Student: A lysine in one of the target's loops stands out, with side chains from the first and fourth helices of an 86-residue minibinder gathered around it. The target is tryptophanyl-tRNA synthetase from Aquisphaera giovannonii, possibly just one domain.

Target: MRRLNVILLPTLLLTCSMRQAPASAGQEAKATTSPLKFETYTDVKEEFRWRLRSNNGQVIAVSGQGYKDKRDRANAIERIKKDARTLKFEQYDDAKGEIRWRLKSSNGQVIATSGQGYKDKRDCENAIEFIRTGAHGAKVEESRSAEKPEAPAVGRG

Starting binder: NNEEERKKEKKRIIKEIKKTEKEIKKIAKEESKKLKFSEIALIDLIQSDDLPPEQILEIINNMPNISPKLLKKMRKYVELMKELLQ

Modelled complex:
């Protein structure tokens, strides 16, 4: 009788971490019907920013920093469109207890942050999932710098 | 040439803002063990977002673990933003 039981204990739960969609370019012209769109603008510090807006008008994500070059902003948008399904969204509570998220690169750079706080963790998760499924096909258009994201809740003043 | 003087002054203020942002990031990293994750994230958000200076000031005044050194630099950031927006 062979004693190979330790090797043959497949922990199928460990394989779920490798469930990533193929990195193929994918959804070229066919994905133009996304419910999301990227809007680009220039901030007051003369840096280039973007926001991600849903078809209901809500800003669900904003660029994590201003970019000094429009090409760097465009590259950041394309990275989110390409990699949204595998990017790591870090959730956290603001001072009022509303849930927010931020998206960091492997270098620790903040690529994007939530455009609002959520009172319910499920709403925050739904917004993240909306980005994961909808960012790939989102259009990019230039916008006026008239609208800002909701400020995070501050503590007792 | 008033327009050239305003543009030059605006560029000076923006340069000082960006210098101050770098200093804040450095201090926040050095003091990260004293700060909650939520406070670190809020410091990053303030600098990465285009918030009105009054909102920024309210946020930093309500961070219980912020050091006097870090608070001083963040107040300088707020004053520079006020100058830029005048």
């Amino acid at each position: 009788m062979r004693r190979l039981n330790v090797i043959l204990l497949p922990t199928l739960l460990l394989t779920c971490s490798m469930r990533q969609a193929p990195a193929s370019a994918g959804q070229e012209a066919k994905a133009t019907t996304s419910p999301l769109k990227f809007e680009t603008y220039t901030d007051v510090k003369e840096e280039f920013r973007w926001r991600l807006r849903s078809n209901n008008g809500q800003v669900i994500a904003v660029s994590g920093q201003g970019y000094k070059d429009k090409r760097d902003r465009a590259n950041a948008i394309e990275r989110i469109k390409k990699d949204a399904r595998t990017l790591k969204f870090e959730q956290y509570d603001d001072a009022k207890g509303e849930i927010r998220w931020r998206l960091k690169s492997s270098n620790g750079q903040v690529i994007a942050t939530s455009g609002q706080g959520y009172k319910d963790k499920r709403d925050c998760e739904n917004a993240i999932e909306f980005i994961r499924t909808g960012a790939h096909g989102a259009k990019v258009e230039e916008s006026r710098s008239a609208e800002k994201p909701e400020a995070p809740a501050v503590g007792r003043g | 040439n008033n327009e050239e003087e305003r543009k030059k002054e605006k560029k000076r203020i923006i340069k000082e803002i960006k210098k101050t942002e770098k200093e804040i990031k450095k201090i926040a990293k050095e003091e990260s063990k004293k700060l909650k994750f939520s406070e670190i994230a809020l410091i990053d958000l303030i600098q990465s977002d285009d918030l009105p200076p009054e909102q920024i000031l309210e946020i930093i005044n309500n961070m219980p673990n912020i050091s006097p050194k870090l608070l001083k630099k963040m107040r300088k950031y707020v004053e520079l933003m006020k100058e830029l927006l005048q």

Tutor: That is target Lys45. Nearby, the binder's second helix lies against strands carrying target Tyr92 and Arg102. Every structure and outcome here is computed, not measured.

Student: Is the binder with Leu42 to Gln in helix 2 and Asp50 to Phe in the following loop predicted to outperform the start?

Tutor: Yes, it outperforms and becomes the incumbent. Leu42 had no lasting contact, whereas glutamine packs against target Tyr92, Asp94 and Ala95 and hydrogen-bonds to the Ala95 backbone. Asp50 only grazed the target, while phenylalanine settles on target Val59, Val62 and Gly115, a nonpolar patch suited to a ring. Either mutation could be responsible.

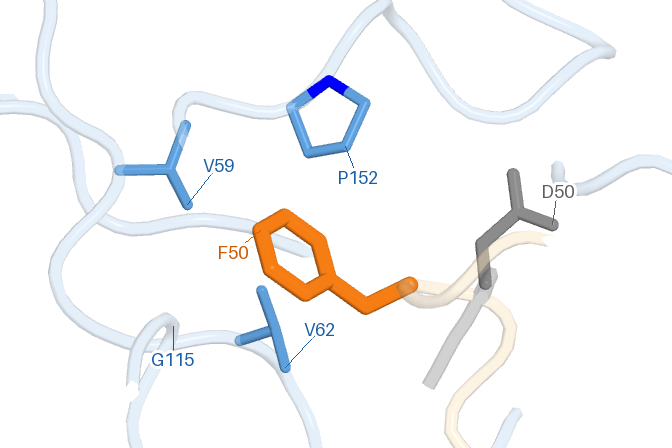
Asp50 to Phe near target Val59, Val62 and Gly115, with the old side chain gray, the new one orange and the target blue. The close-ups each come from a single predicted structure, whose polar contacts are dashed; a bond that most other predictions lack is treated as absent in the text.

Student: Are Gln47 to Met in helix 2 and Met81 to Leu in helix 4 likely to make it stickier?

Tutor: No, likely unchanged, so the incumbent stays. Position 47 keeps its hydrogen bond to target Arg49, which uses the backbone and needs no particular side chain. Leu81 gives up only a faint touch on target Val44 and Lys45.

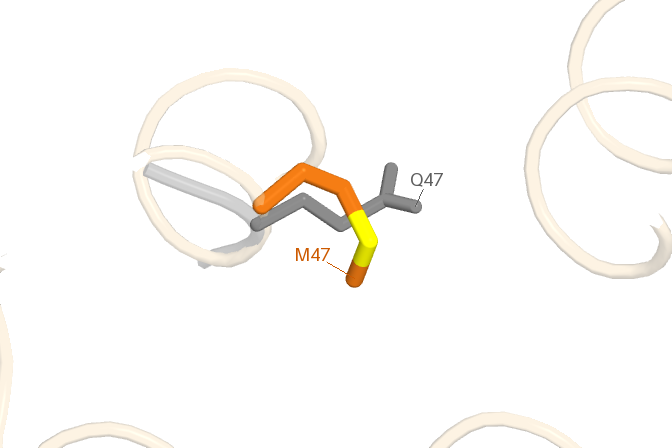
Gln47 to Met, with no target residue close enough to draw.

Student: With Lys11 to Arg, Ser48 to Asp, Leu51 to Ala and Tyr77 to Arg, is it predicted to be the better binder?

Tutor: No, predicted worse, with no reliable placement on the target. In the incumbent, Lys11 of helix 1 pairs with target Glu46, and loop residue Ser48 makes a backbone hydrogen bond to target Arg49. Leu51 and Tyr77 make only glancing contact. No culprit can be singled out.

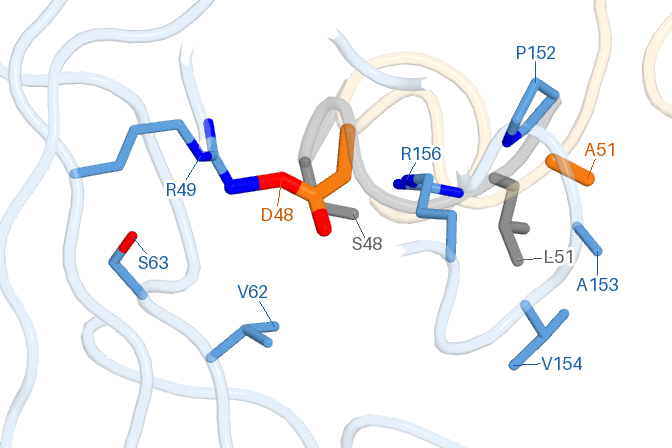
Ser48 to Asp and Leu51 to Ala, with target Arg49, Val62 and Ser63.

Student: Would Lys11 to Tyr, Ser38 to Ala, Ala41 to Trp and Asp49 to Ile be a predicted improvement?

Tutor: No, a large step backward, and the binding position is uncertain. Tyrosine cannot replace Lys11's salt bridge, nor can isoleucine reproduce the polar bonds from the loop's Asp49 to target Tyr41 and Arg49. Ser38 and Ala41 in helix 2 rest on target Tyr92, where tryptophan may not fit.

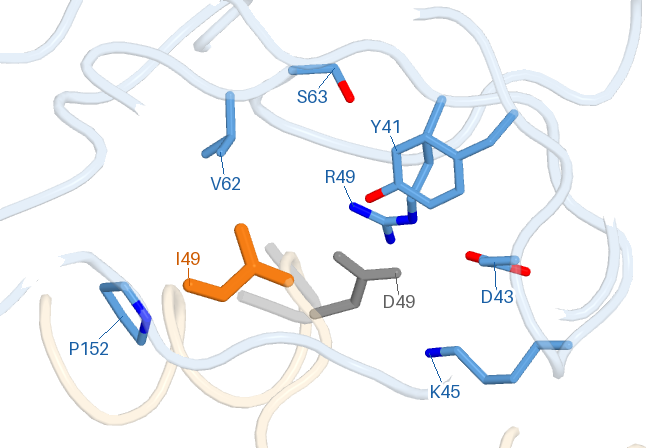
Asp49 to Ile, with target Tyr41, Asp43 and Arg49.

Student: Is a design with Lys10 to Arg, Ile17 to Ala, Ile40 to Gln and Pro52 to Thr expected to outperform the incumbent?

Tutor: Yes, and all these mutations carry forward. Ala17 in helix 1 packs on target Lys45 as isoleucine did, and the other mutated positions remain marginal or out of contact. Binder Tyr77 now hydrogen-bonds to Lys45 and Met81 packs against it, although Asp49 loses its salt bridge. The smaller alanine may let helix 4 close in, but it is never changed alone.

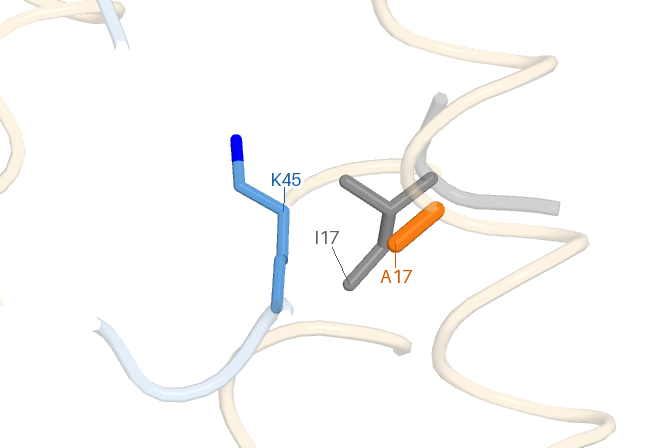
Ile17 to Ala beside target Lys45.

Student: Are Ala17 to Ile, Ser38 to Pro, Leu45 to Phe and Leu85 to His likely to add stickiness?

Tutor: No, likely far less sticky, with no dependable docking. Proline may distort helix 2 near target Tyr92, and histidine makes Leu85's greasy contact with target Val44 more polar. Bulk also grows at position 17, against target Lys45, and position 45, against target Arg100. Any of these could hurt.

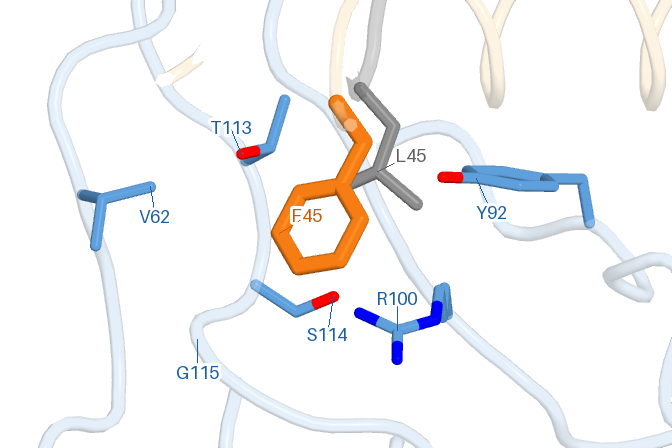
Leu45 to Phe, with target Tyr92, Arg100 and Thr113.

Student: Do Glu21 to Pro, Ser48 to Asp, Leu84 to Phe and Leu85 to Phe give a better predicted binder?

Tutor: No, predicted far worse, with no trustworthy arrangement. Proline removes Glu21's salt bridge to target Lys45 and may kink helix 1. Both leucines of helix 4 packed on target Val44, where rings could be too bulky. Asp48 appears in another losing design, though again in company.

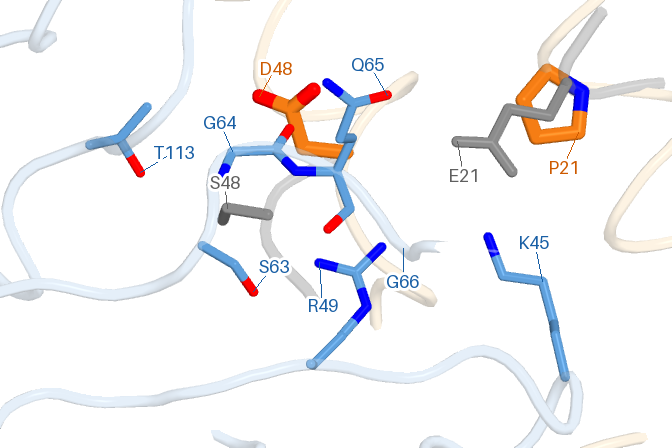
Ser48 to Asp and Glu21 to Pro, overlaid on the earlier pose, with target Lys45, Arg49 and Gly64.

Student: Is Leu45 to His alone, in helix 2, a predicted improvement?

Tutor: No, a step backward. Histidine keeps leucine's packing on target Arg100 and adds hydrogen bonds to Arg100 and Thr113. That looks attractive, so the contacts do not explain the decline.

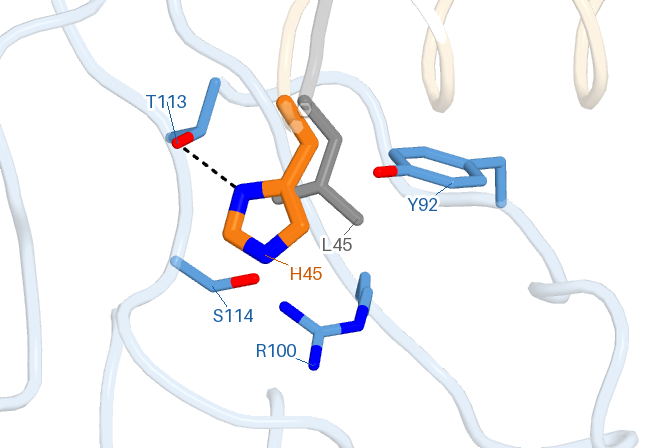
Leu45 to His, with target Arg100 and Thr113.

Student: Should Met81 to Phe with Leu84 to Arg outperform the incumbent?

Tutor: No, it is predicted to underperform badly, and its placement is unclear. Flexible Met81 lay against target Lys45, and Leu84 against target Val44. A rigid ring may fit poorly, while arginine brings positive charge to a nonpolar contact beside a lysine.

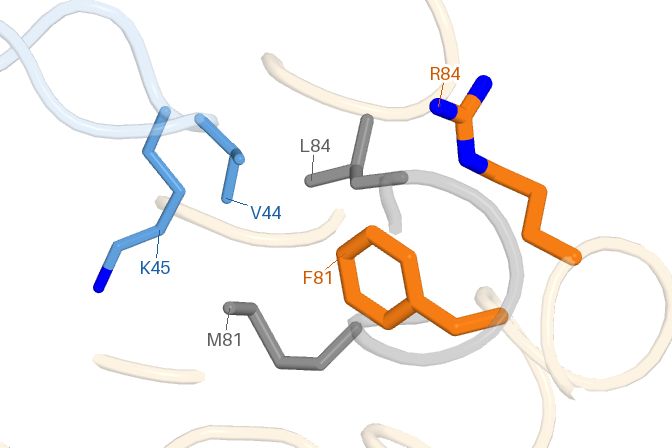
Met81 to Phe and Leu84 to Arg, overlaid on the earlier pose, with target Val44 and Lys45.

Student: Are Lys22 to Arg in helix 1 and Tyr77 to Glu in helix 4 likely to make it stickier?

Tutor: No, likely much less sticky, with no convincing pose. Arginine preserves the like charge near target Lys68. Glutamate might seem a natural partner for target Lys45, but perhaps it lacks the reach and ring that let tyrosine hydrogen-bond there. The two effects cannot be separated.

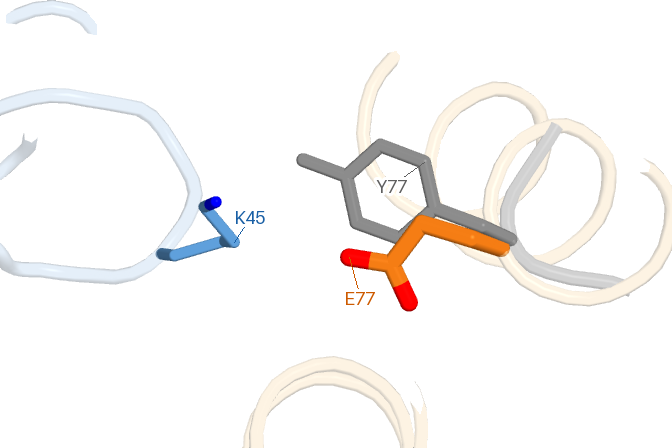
Tyr77 to Glu, overlaid on the earlier pose, with target Lys45.

Student: Is the Ala41 to Leu variant predicted to be the better binder?

Tutor: No, predicted worse. Leucine packs on target Tyr92 and Arg102 as alanine did, and binder Asp49 regains its salt bridge. However, Gln42 loses its bond to target Ala95, and Phe50 leaves target Gly115. The extra bulk probably nudges helix 2 and its loop out of place.

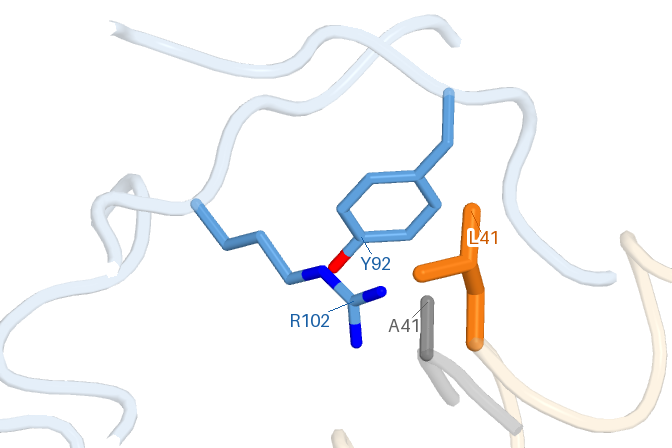
Ala41 to Leu, with target Tyr92 and Arg102.

Student: Would Ala41 to Arg with Asp44 to Gly be a predicted improvement?

Tutor: No, a step backward, and the binder shifts. Arg41 keeps alanine's packing partners and gains a salt bridge to target Glu90, but sits near the positive target Arg102. Glycine removes Asp44's salt bridge to that arginine, and binder Phe37 loses contact with it too. Repulsion, crowding or a looser helix could each contribute.

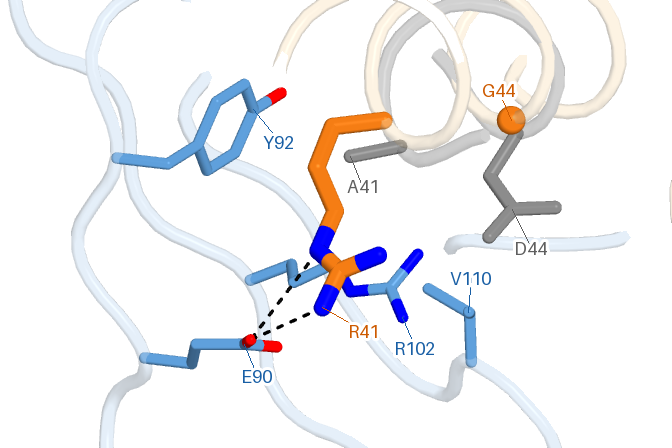
Ala41 to Arg and Asp44 to Gly, with target Glu90, Tyr92 and Arg102.

Student: Is a design with Arg10 to Lys, Leu51 to Phe, Thr52 to Ile and Gln55 to Met expected to outperform the incumbent?

Tutor: No, it underperforms by a wide margin. The previously idle loop position 51 now packs on target Asp43, Val44 and Arg49, and Lys10 pairs with target Glu147, while Ile52 and Met55 add little. But the binder moves, and its Phe37 leaves target Glu90 and Tyr92. The new contacts seem to come at the expense of better ones.

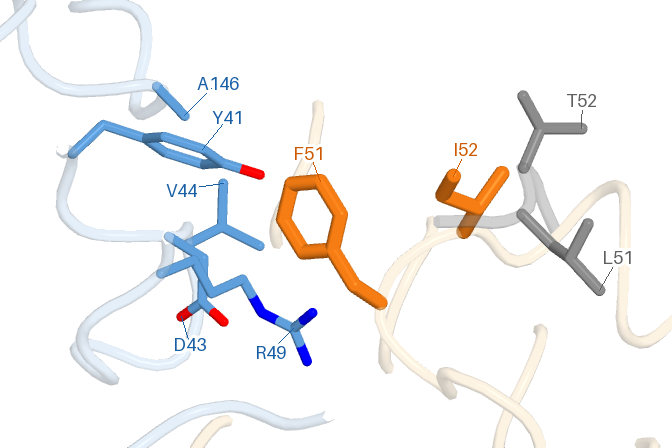
Leu51 to Phe and Thr52 to Ile, with the old binder overlaid on the new pose, near target Asp43, Val44 and Arg49.

Student: Is Gln47 to Phe, at the end of helix 2, likely to make it stickier?

Tutor: Yes, likely stickier, and it becomes the incumbent. This mutation stands alone and earns the credit, yet its contact remains the same backbone hydrogen bond to target Arg49. The reason for the gain is not apparent.

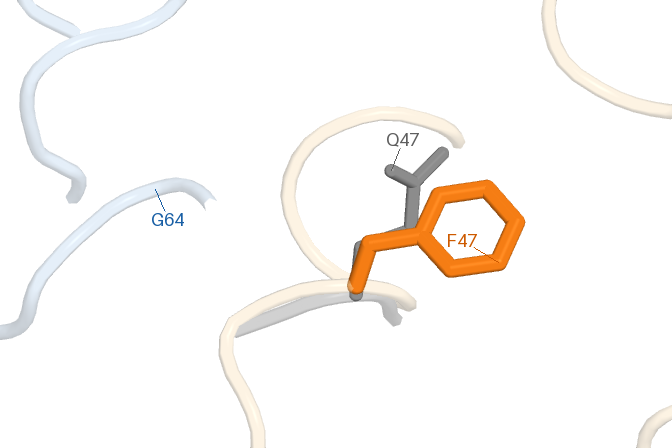
Gln47 to Phe near target Gly64.

Student: Do Ile13 to Leu, Leu45 to His, Ile56 to Met and Glu83 to Lys give a better predicted binder?

Tutor: Yes, predicted better, and all are kept. His45 trades leucine's packing on target Arg100 for packing on Thr113 and hydrogen bonds to both, while binder Phe50 gains contact with target Arg51. The other mutated positions have no lasting target contact. Histidine alone lost earlier, so the gain may depend on its companions or on Phe47.

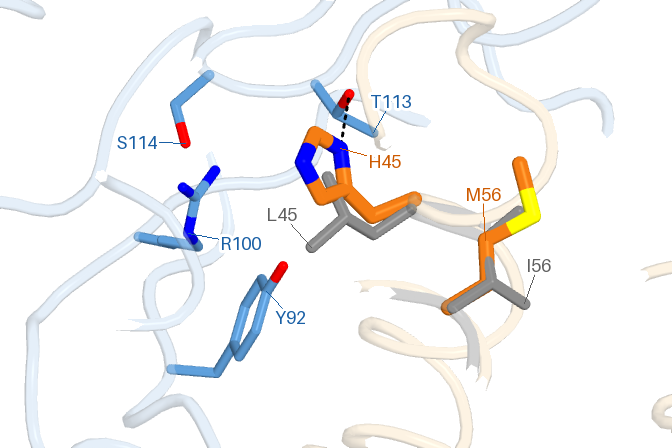
Leu45 to His and Ile56 to Met, with target Tyr92, Arg100 and Thr113.

Student: Which design comes out best overall?

Tutor: That last one, which has a confidently modelled interface and is predicted to bind far better than the start.

Final binder: NNEEERKKERKRLIKEAKKTEKEIKKIAKEESKKLKFSEQAQIDHIFSDFLTPEQMLEIINNMPNISPKLLKKMRKYVELMKKLLQ

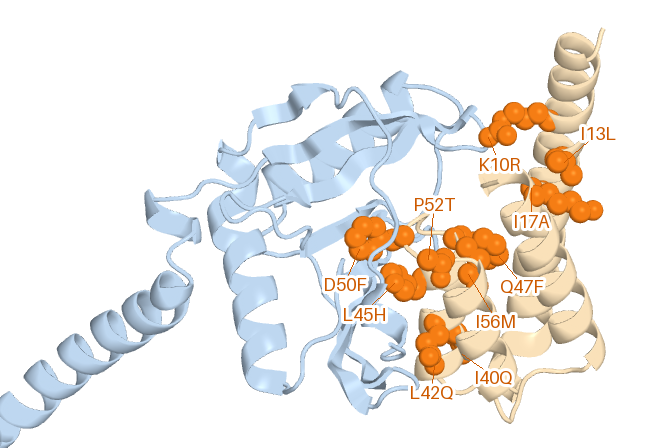
The final complex, with the target pale blue, the binder pale orange and side chains that differ from the start as orange spheres.

Student: So what does this target want from a binder?

Tutor: The predictions favor surrounding target Lys45 with acidic Glu21, hydrogen-bonding Tyr77, small Ala17 and flexible Met81, while leucines 84 and 85 cover target Val44. Along target Tyr92 and Arg102, they favor aromatic Phe37, small Ala41, polar Gln42 and acidic Asp44. Further along, they favor Phe47, Ser48 and Asp49 by target Arg49 and Tyr41, and Phe50 on the valine patch, with His45 a conditional choice. Many of these preferences rest on grouped mutations.

They disfavor bulk at binder position 41 and, less certainly, prolines within helices, Asp48, and large or charged replacements around target Val44 and Lys45. Added contacts are a poor bargain when established ones slip away.